# Mutating a nanobody against a DUF5130 family protein

The target is a DUF5130 family protein from Actinomycetota: MLAGDSLTTDDVERIEVTVARERARCGVDFSVYVGALEQGRDTALALHAELGEAADDAVLVAVDPGARSTEIVTGAKARRWVDDRACALAALAMISSLSGGDLVGGICHGLTTLGDQARHPQALHTDQP

The starting nanobody, numbered sequentially along its chain, is: QVQLQESGGGLVQSGGSLRLSCAASRNIFIPNSRGWYRQAPGNQRELVASITGNGGTYYVDSVKGRFTISRDIAENTVYLQMNSLNPEDTAVYYCKGTLRGSFIMAEYWGKGTQVTVSS

Computed backbone of the complex, before any changes:
Amino acid sequence: MLAGDSLTTDDVERIEVTVARERARCGVDFSVYVGALEQGRDTALALHAELGEAADDAVLVAVDPGARSTEIVTGAKARRWVDDRACALAALAMISSLSGGDLVGGICHGLTTLGDQARHPQALHTDQP
Amino acid sequence: QVQLQESGGGLVQSGGSLRLSCAASRNIFIPNSRGWYRQAPGNQRELVASITGNGGTYYVDSVKGRFTISRDIAENTVYLQMNSLNPEDTAVYYCKGTLRGSFIMAEYWGKGTQVTVSS
Repeated sequence: MLAGDSLTTDDVERIEVTVARERARCGVDFSVYVGALEQGRDTALALHAELGEAADDAVLVAVDPGARSTEIVTGAKARRWVDDRACALAALAMISSLSGGDLVGGICHGLTTLGDQARHPQALHTDQP
Repeated sequence: QVQLQESGGGLVQSGGSLRLSCAASRNIFIPNSRGWYRQAPGNQRELVASITGNGGTYYVDSVKGRFTISRDIAENTVYLQMNSLNPEDTAVYYCKGTLRGSFIMAEYWGKGTQVTVSS
């Protein structure tokens, strides 16, 4: 995010509601970072590590609005539920919204995609009738 | 809304002093760290000074001993006192702040304030 840009209080609340919903739905500890990723994925890895003892259970969705890029970092324990394919699909879901300038919608779409793709204890059960 | 507003820039003679202020529109909710960055023409933006939630400070070597970062928690404002200024300090100075929710962290930048040090 470049100088002068910011999320509103309503924007933060919308993202927080989405995170809470997806955490409850799939049992994965999602967190969101919005801001510069000056070293790309290395920056996202450092941000994830700053979660401390919670990092192993956490999935960080990091978004750089200025670069229109995202990085998704999964903790060692979280990888049981959210694999690299799920992260790739979520990043793709975010890209068109970020390109269109819809930061909040992109973040929420990515979170929803992660929740949809996460493995549940009953992963063979689908949203079928 | 969360917005950062810098003030205190301007033109000053070499050896002079300026005090920059960075206020957040939301009081008390950006506590963990705040930093001042600067960008001179043709250069990359660089960290100048930062202050953490427990009061720890960091300074880039070129300003150590001359610049002091401080905060007023009640006003949610961070200051950069710049003493013994020289022409190499000429730059746009940006404040960076952090907005935290239960599950989100967002970094915000101010629009910047120009500091010009004449020889």

All structures and binding effects here are computational predictions, and none comes from an experiment.

## 1. What does T57I+I104V+A106V do to the starting nanobody?

This mutant is predicted to bind more tightly and becomes the best design so far. In CDR3, V104 keeps isoleucine's contacts with target I15, E16 and V32 and adds V12. V106 rests against target V34, which alanine only grazed. Position 57, in CDR2, makes no lasting contact either way.

The binder shifts, and its R45 forms a salt bridge with target E38. A better hydrophobic fit is plausible, but no single mutation can take the credit.

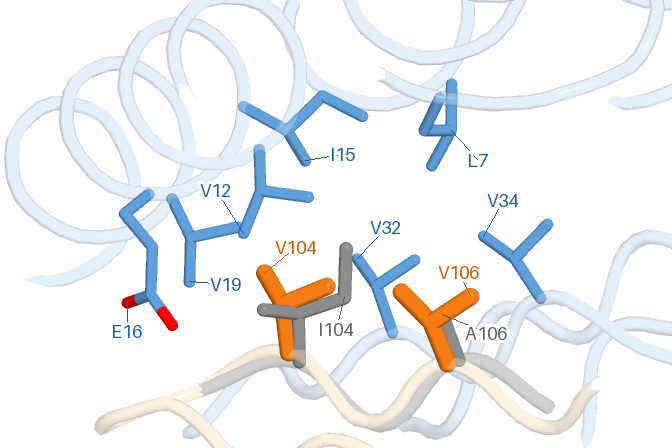
I104V+A106V, with old side chains in gray, new ones in orange, and target residues including V12, I15, V32 and V34 in blue. Each close-up shows one of several predicted models, with close polar atoms joined by dashes; the text counts only contacts that most of the models share.

## 2. How does V104W fare?

It comes out far behind in the prediction, and V104 stays. Valine fits among target V12, I15, E16 and V32, where a helix meets a strand. With tryptophan, the binder cannot be placed reliably, probably because the large ring system does not fit this space.

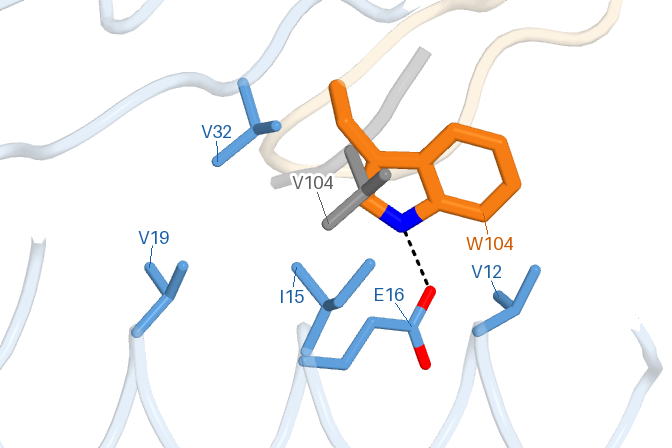
V104W among target V12, I15, E16, V19 and V32.

## 3. What follows from E107L in CDR3?

Predicted binding is about the same, so E107 is retained. Leucine still lies against target Y33 and pairs its backbone with V34, but cannot make glutamate's hydrogen bond to Y33. Binder R45 loses its salt bridge, while binder I28 gains contact with target L7. These changes may offset one another.

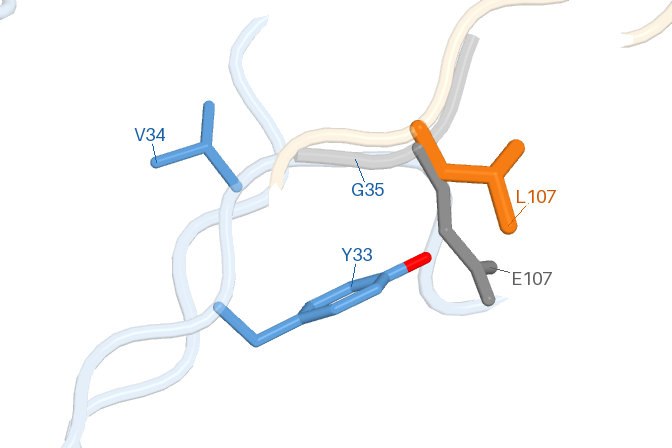
E107L beside target Y33, V34 and G35.

## 4. What is the effect of M105T in CDR3?

The mutant comes out ahead in the prediction, and T105 is carried forward. Like methionine, threonine touches target Y33 and forms backbone hydrogen bonds with V32 and V34. Binder V106 gains contact with target L7, while binder V104 leaves target V12 and binder V2 loses its hydrogen bond to target S6. A compact polar side chain may suit this strand pairing, though the contacts do not settle the reason.

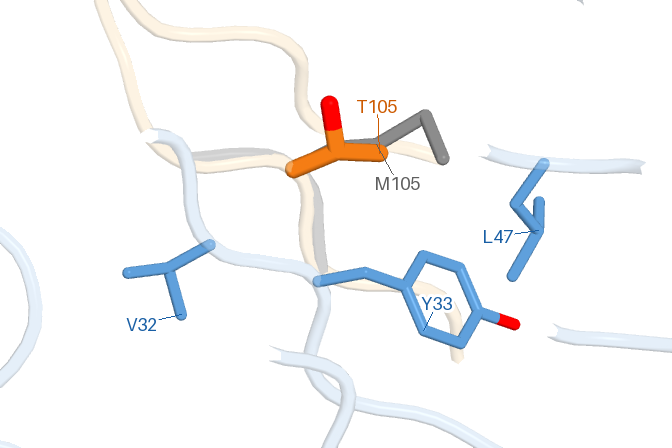
M105T with target V32, Y33 and L47.

## 5. How does G101S in CDR3 compare?

It comes out roughly level in the prediction, and glycine stays. G101 only brushes target E16, whereas serine sits against it and forms a hydrogen bond. Binder F29 also settles against target T9. The new bond may bring little because both polar groups must give up water to make it.

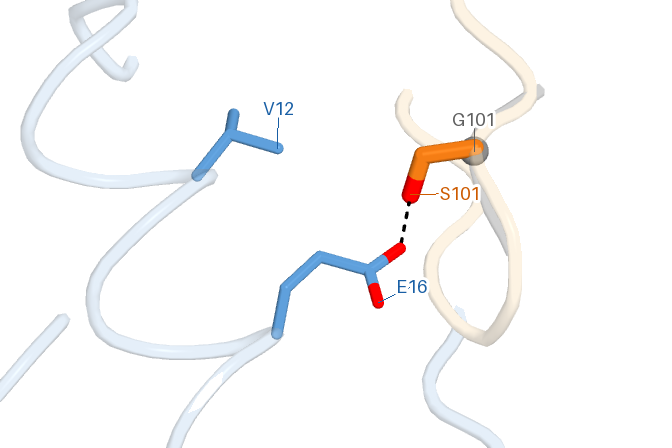
G101S near target V12 and E16.

## 6. What happens with L99Q+G101D in CDR3?

The pair is predicted to bind far more weakly and is dropped. L99 makes a hydrophobic contact with target V12 that polar glutamine does not maintain. D101 brings a negative charge close to the negative target E16. The binder shifts, its E107 gaining a hydrogen bond to the backbone of target A36. Lost packing and charge repulsion are both likely costs, but this mutant cannot separate them.

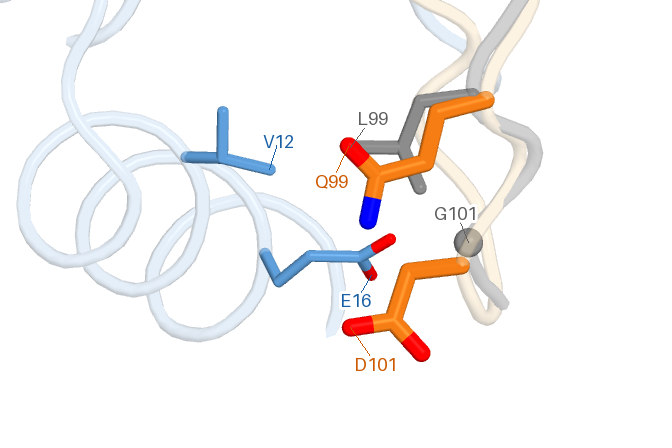
L99Q+G101D with target V12 and E16.

## 7. Where does F29Y+L99A+Y108V land?

It comes out behind in the prediction and is set aside. In CDR1, F29 lightly touches target L7 and T9. In CDR3, L99 meets target V12 and Y108 hydrogen-bonds to the backbone of target L7. None of their replacements holds a stable contact.

As the binder moves, its V104 reaches target V12 and its E107 bonds to target A36, but its V106 leaves target V34. Shortening the side chains at 99 and 108 may be costly, although neither mutation is isolated.

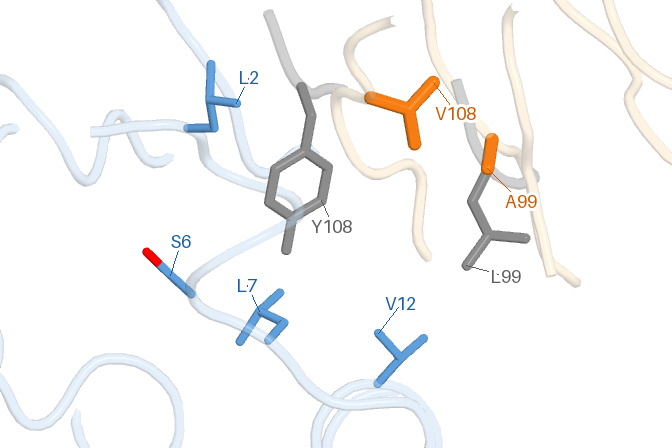
L99A+Y108V with target L2, S6, L7 and V12.

## 8. What does G101Y+F103I do in CDR3?

This mutant falls far behind in the prediction, so neither mutation is kept. F103 lies along the target helix at E16, V19, A20 and R23, while its backbone bonds to E16 and V32. G101 just skims target E16. The mutant has no dependable binding position from which to read new contacts. Losing the ring at 103, adding bulk at 101, or both could be responsible.

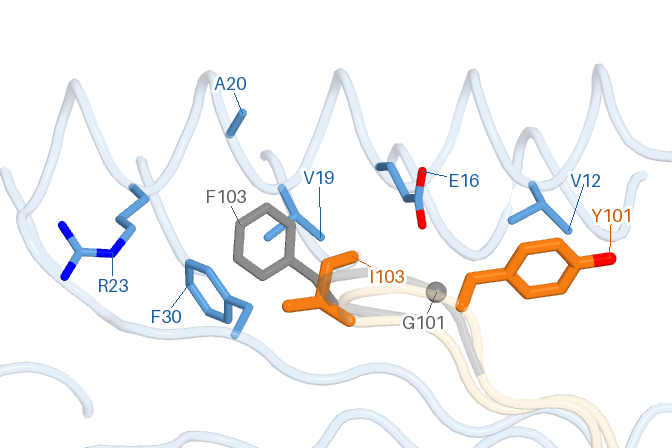
G101Y+F103I with target V12, E16, V19, A20, R23 and F30.

## 9. How does S102A in CDR3 fare?

The prediction is essentially unchanged, and the mutation is not adopted. Serine and alanine both hydrogen-bond to target E16 through their backbone, which probably explains why the side-chain hydroxyl is dispensable.

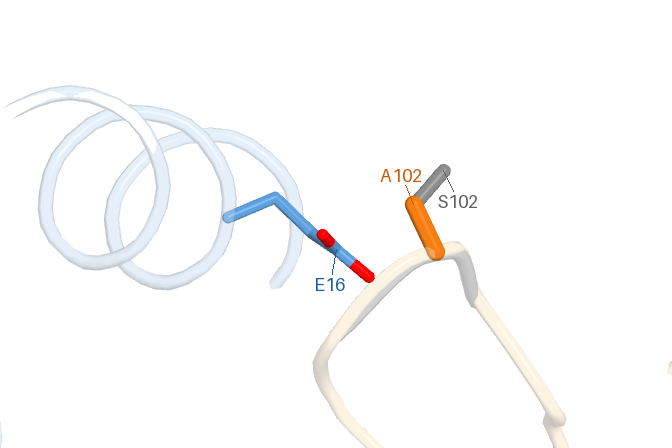
S102A beside target E16.

## 10. What is the effect of F29M in CDR1?

Predicted binding stays about level, leaving F29 in place. Where phenylalanine only grazes target L7 and T9, flexible methionine nestles against T9 and V12 and makes a backbone hydrogen bond to T9. The contacts do not explain why this closer approach brings no gain.

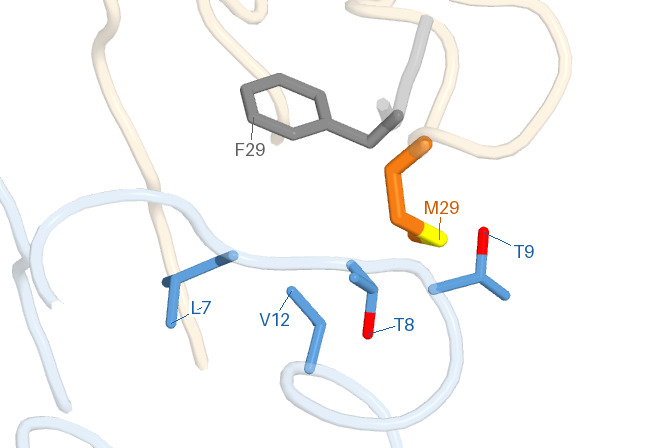
F29M with target L7, T8, T9 and V12.

## 11. What follows from F29P+S102R?

The pair is predicted to bind more tightly, and both mutations join the best design so far. P29 presses against target T9 and V12, replacing phenylalanine's glancing contact, and binder N27 gains a backbone hydrogen bond with T9. R102 keeps serine's backbone bond to target E16, while binder F103 stops packing against that residue.

Proline may stiffen CDR1 in a useful shape, and arginine may complement the acidic target, although no salt bridge appears. Neither is tested alone.

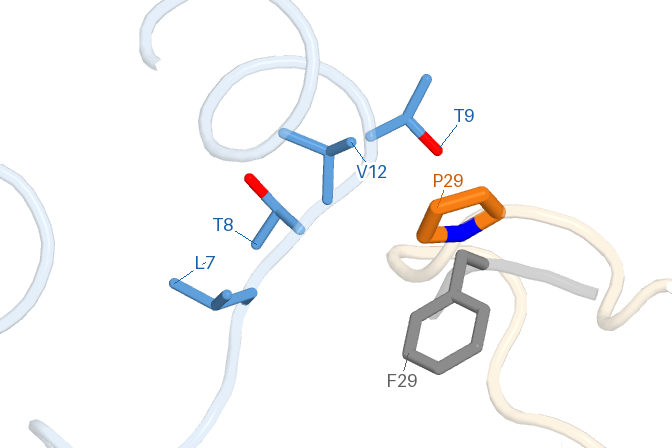
F29P with target L7, T8, T9 and V12.

## 12. How does F103L+Y108I in CDR3 compare?

It is predicted to bind far more weakly and is discarded. L103 still touches target V19, A20 and R23 and pairs with V32, but loses the backbone bond to E16. I108 loses tyrosine's hydrogen bond to target L7. CDR1 loosens too, with N27 releasing target T9 and P29 leaving target V12. Aliphatic side chains seem to be poor substitutes for at least one of these aromatic residues.

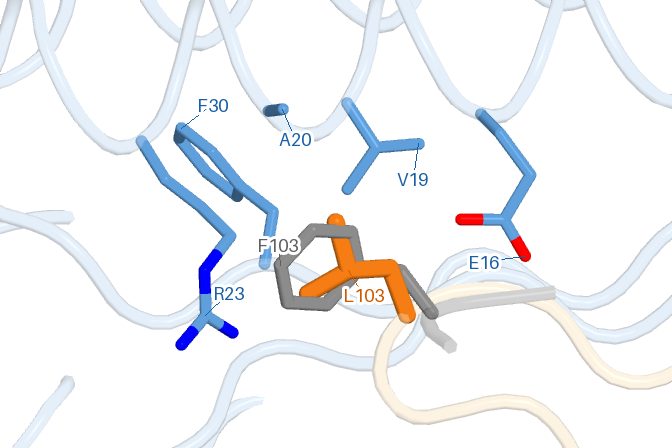
F103L with target E16, V19, A20, R23 and F30.

## 13. What happens with Y58N in CDR2?

The mutant roughly ties with the best design so far in the prediction, and Y58 remains. Neither tyrosine nor asparagine has a persistent contact with the target, so the interface probably feels little of the change.

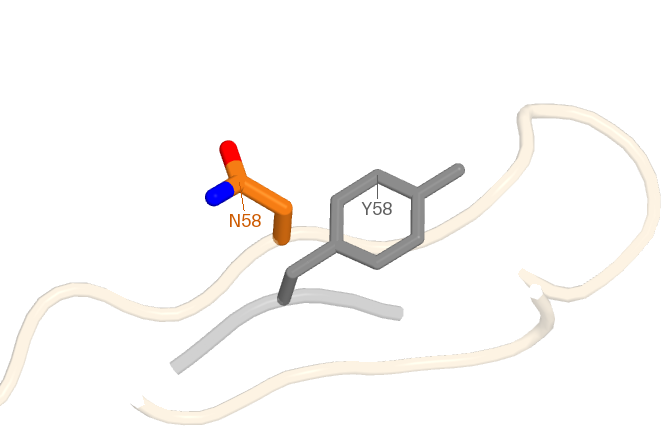
Y58N, with no target residue near enough to be drawn.

## 14. Where does L99Y in CDR3 land?

It comes out ahead in the prediction and is carried forward. Tyrosine preserves leucine's contact with target V12. Elsewhere, binder I28 gains a backbone hydrogen bond to target T9, and binder Y108 leans on target S6. The broad ring may cover hydrophobic V12 well while helping to seat the neighbouring CDR1.

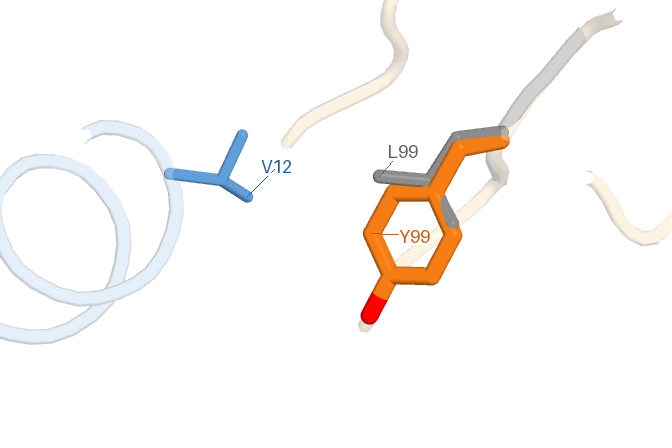
L99Y beside target V12.

## 15. What does Y99E do at the same position?

This mutant is predicted to bind far more weakly, so Y99 stays. Glutamate gives up the contact with target V12, and the binder shifts. Its N27 and I28 lose their hydrogen bonds with target T9, and its Q3 leaves target S6. Glutamine and alanine also fail to hold V12, which suggests that position 99 needs a sizeable nonpolar surface.

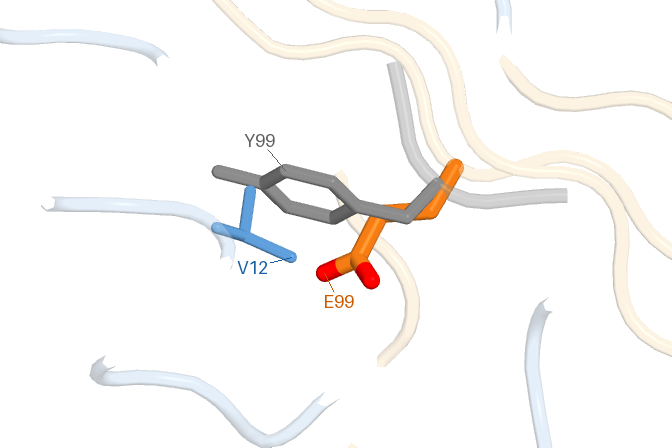
Y99E near target V12.

## 16. How does N27H in CDR1 fare?

Predicted binding hardly moves, and N27 is retained. Histidine makes the same backbone-to-backbone hydrogen bond with target T9 as asparagine. The side chain probably matters little because the main chain supplies the contact.

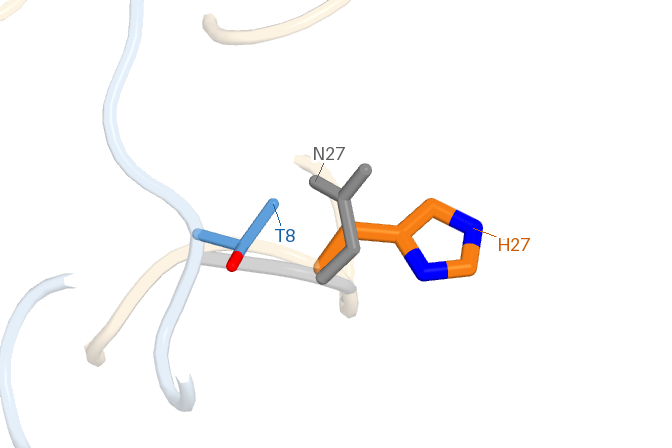
N27H beside target T8.

## 17. What is the effect of G101R+T105I in CDR3?

The pair comes out far behind in the prediction and is not kept. I105 preserves threonine's contacts with target V32, Y33 and V34. R101 lies against target V12 instead of forming a salt bridge with E16, the residue glycine brushes.

The binder moves, bringing its Y37 and L47 to target E38 and its G53 to target E50. Its Q3 leaves target S6, and CDR1 loses its hydrogen bonds to target T9. Bulk at 101 may force this rearrangement, but T105I could also contribute.

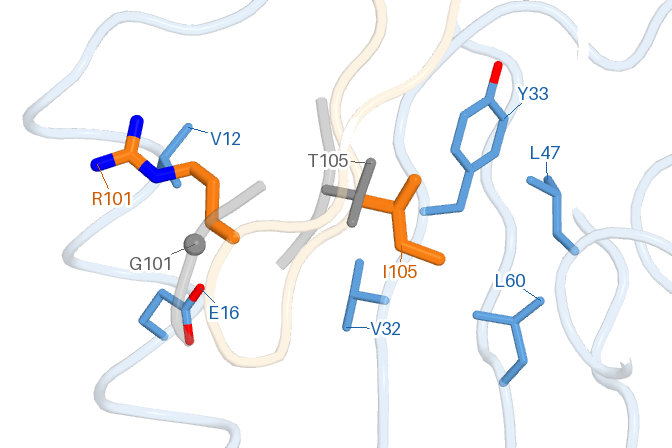
G101R+T105I with target residues including V12, E16, V32 and Y33.

## 18. What follows from I28L+G101Y+V106F?

The mutant is predicted to bind far more weakly, and the best design so far stands. In CDR1, L28 trades the backbone bond to target T9 for contact with target L2. In CDR3, Y101 reaches target M1 and E16, while F106 leaves valine's site at target L7 and V34 for L2, A3, G4 and V12.

The binder shifts, its P29 moving from target T9 to L2 and its Y37 meeting target E38. Binder Q3 and N27 lose their holds on target S6 and T9. The larger side chains may crowd the original site, though their separate effects are unknown.

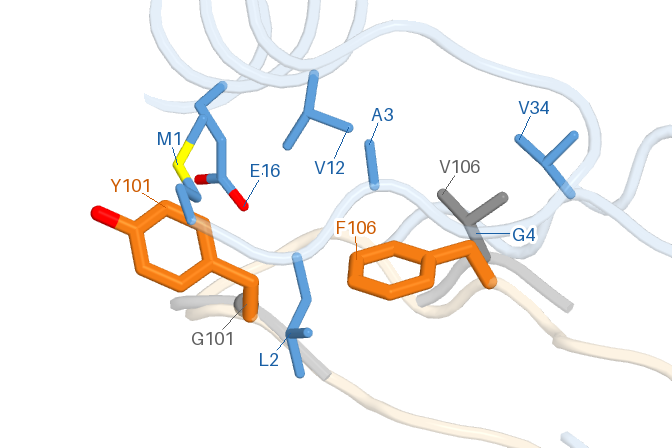
G101Y+V106F with target M1, L2, A3, G4, V12, E16 and V34.

## The resulting design and what the target wants

The best design overall is mutant 14, which carries F29P+T57I+L99Y+S102R+I104V+M105T+A106V. It is predicted to bind far more tightly than the starting nanobody, with a confidently modelled interface.

Its sequence is: QVQLQESGGGLVQSGGSLRLSCAASRNIPIPNSRGWYRQAPGNQRELVASITGNGGIYYVDSVKGRFTISRDIAENTVYLQMNSLNPEDTAVYYCKGTYRGRFVTVEYWGKGTQVTVSS

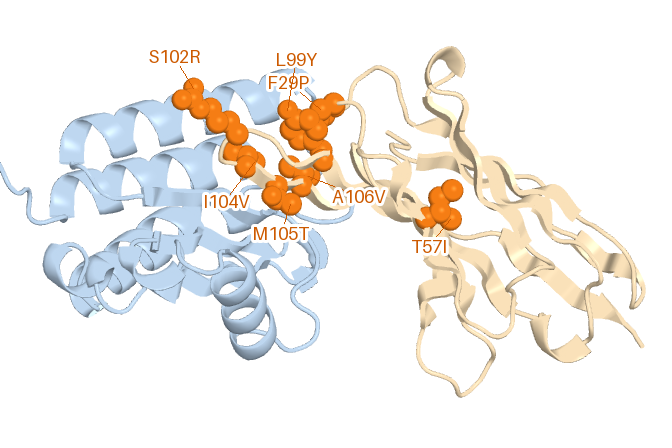
The final complex, with the target in pale blue, the binder in pale orange, and side chains that differ from the start as orange spheres.

The predictions favor a CDR3 that pairs with the target's V32–V34 strand through the backbones of F103, T105 and E107, while the backbone of binder positions 102–104 bonds to target E16. Threonine is preferred to methionine at 105. Compact hydrophobic side chains appear to suit 104, against target I15 and V32, and 106, against target L7 and V34.

Around this strand, the predictions favor aromatic residues. The clearest case is binder Y99 on target V12. Binder F103, on target V19, A20 and R23, and binder Y108, at target S6 and L7, also look worth keeping, although the evidence comes from combined mutations. CDR1 adds backbone bonds to target T9, with P29 against T9 and V12. Binder positions 27, 58, 102 and 107 tolerate the replacements tried.

The predictions argue against tryptophan at binder position 104 and glutamate at 99. With less certainty, they also disfavor alanine or glutamine at 99, a large ring at 106, and acidic or bulky residues at 101, where small glycine or serine is the safer choice.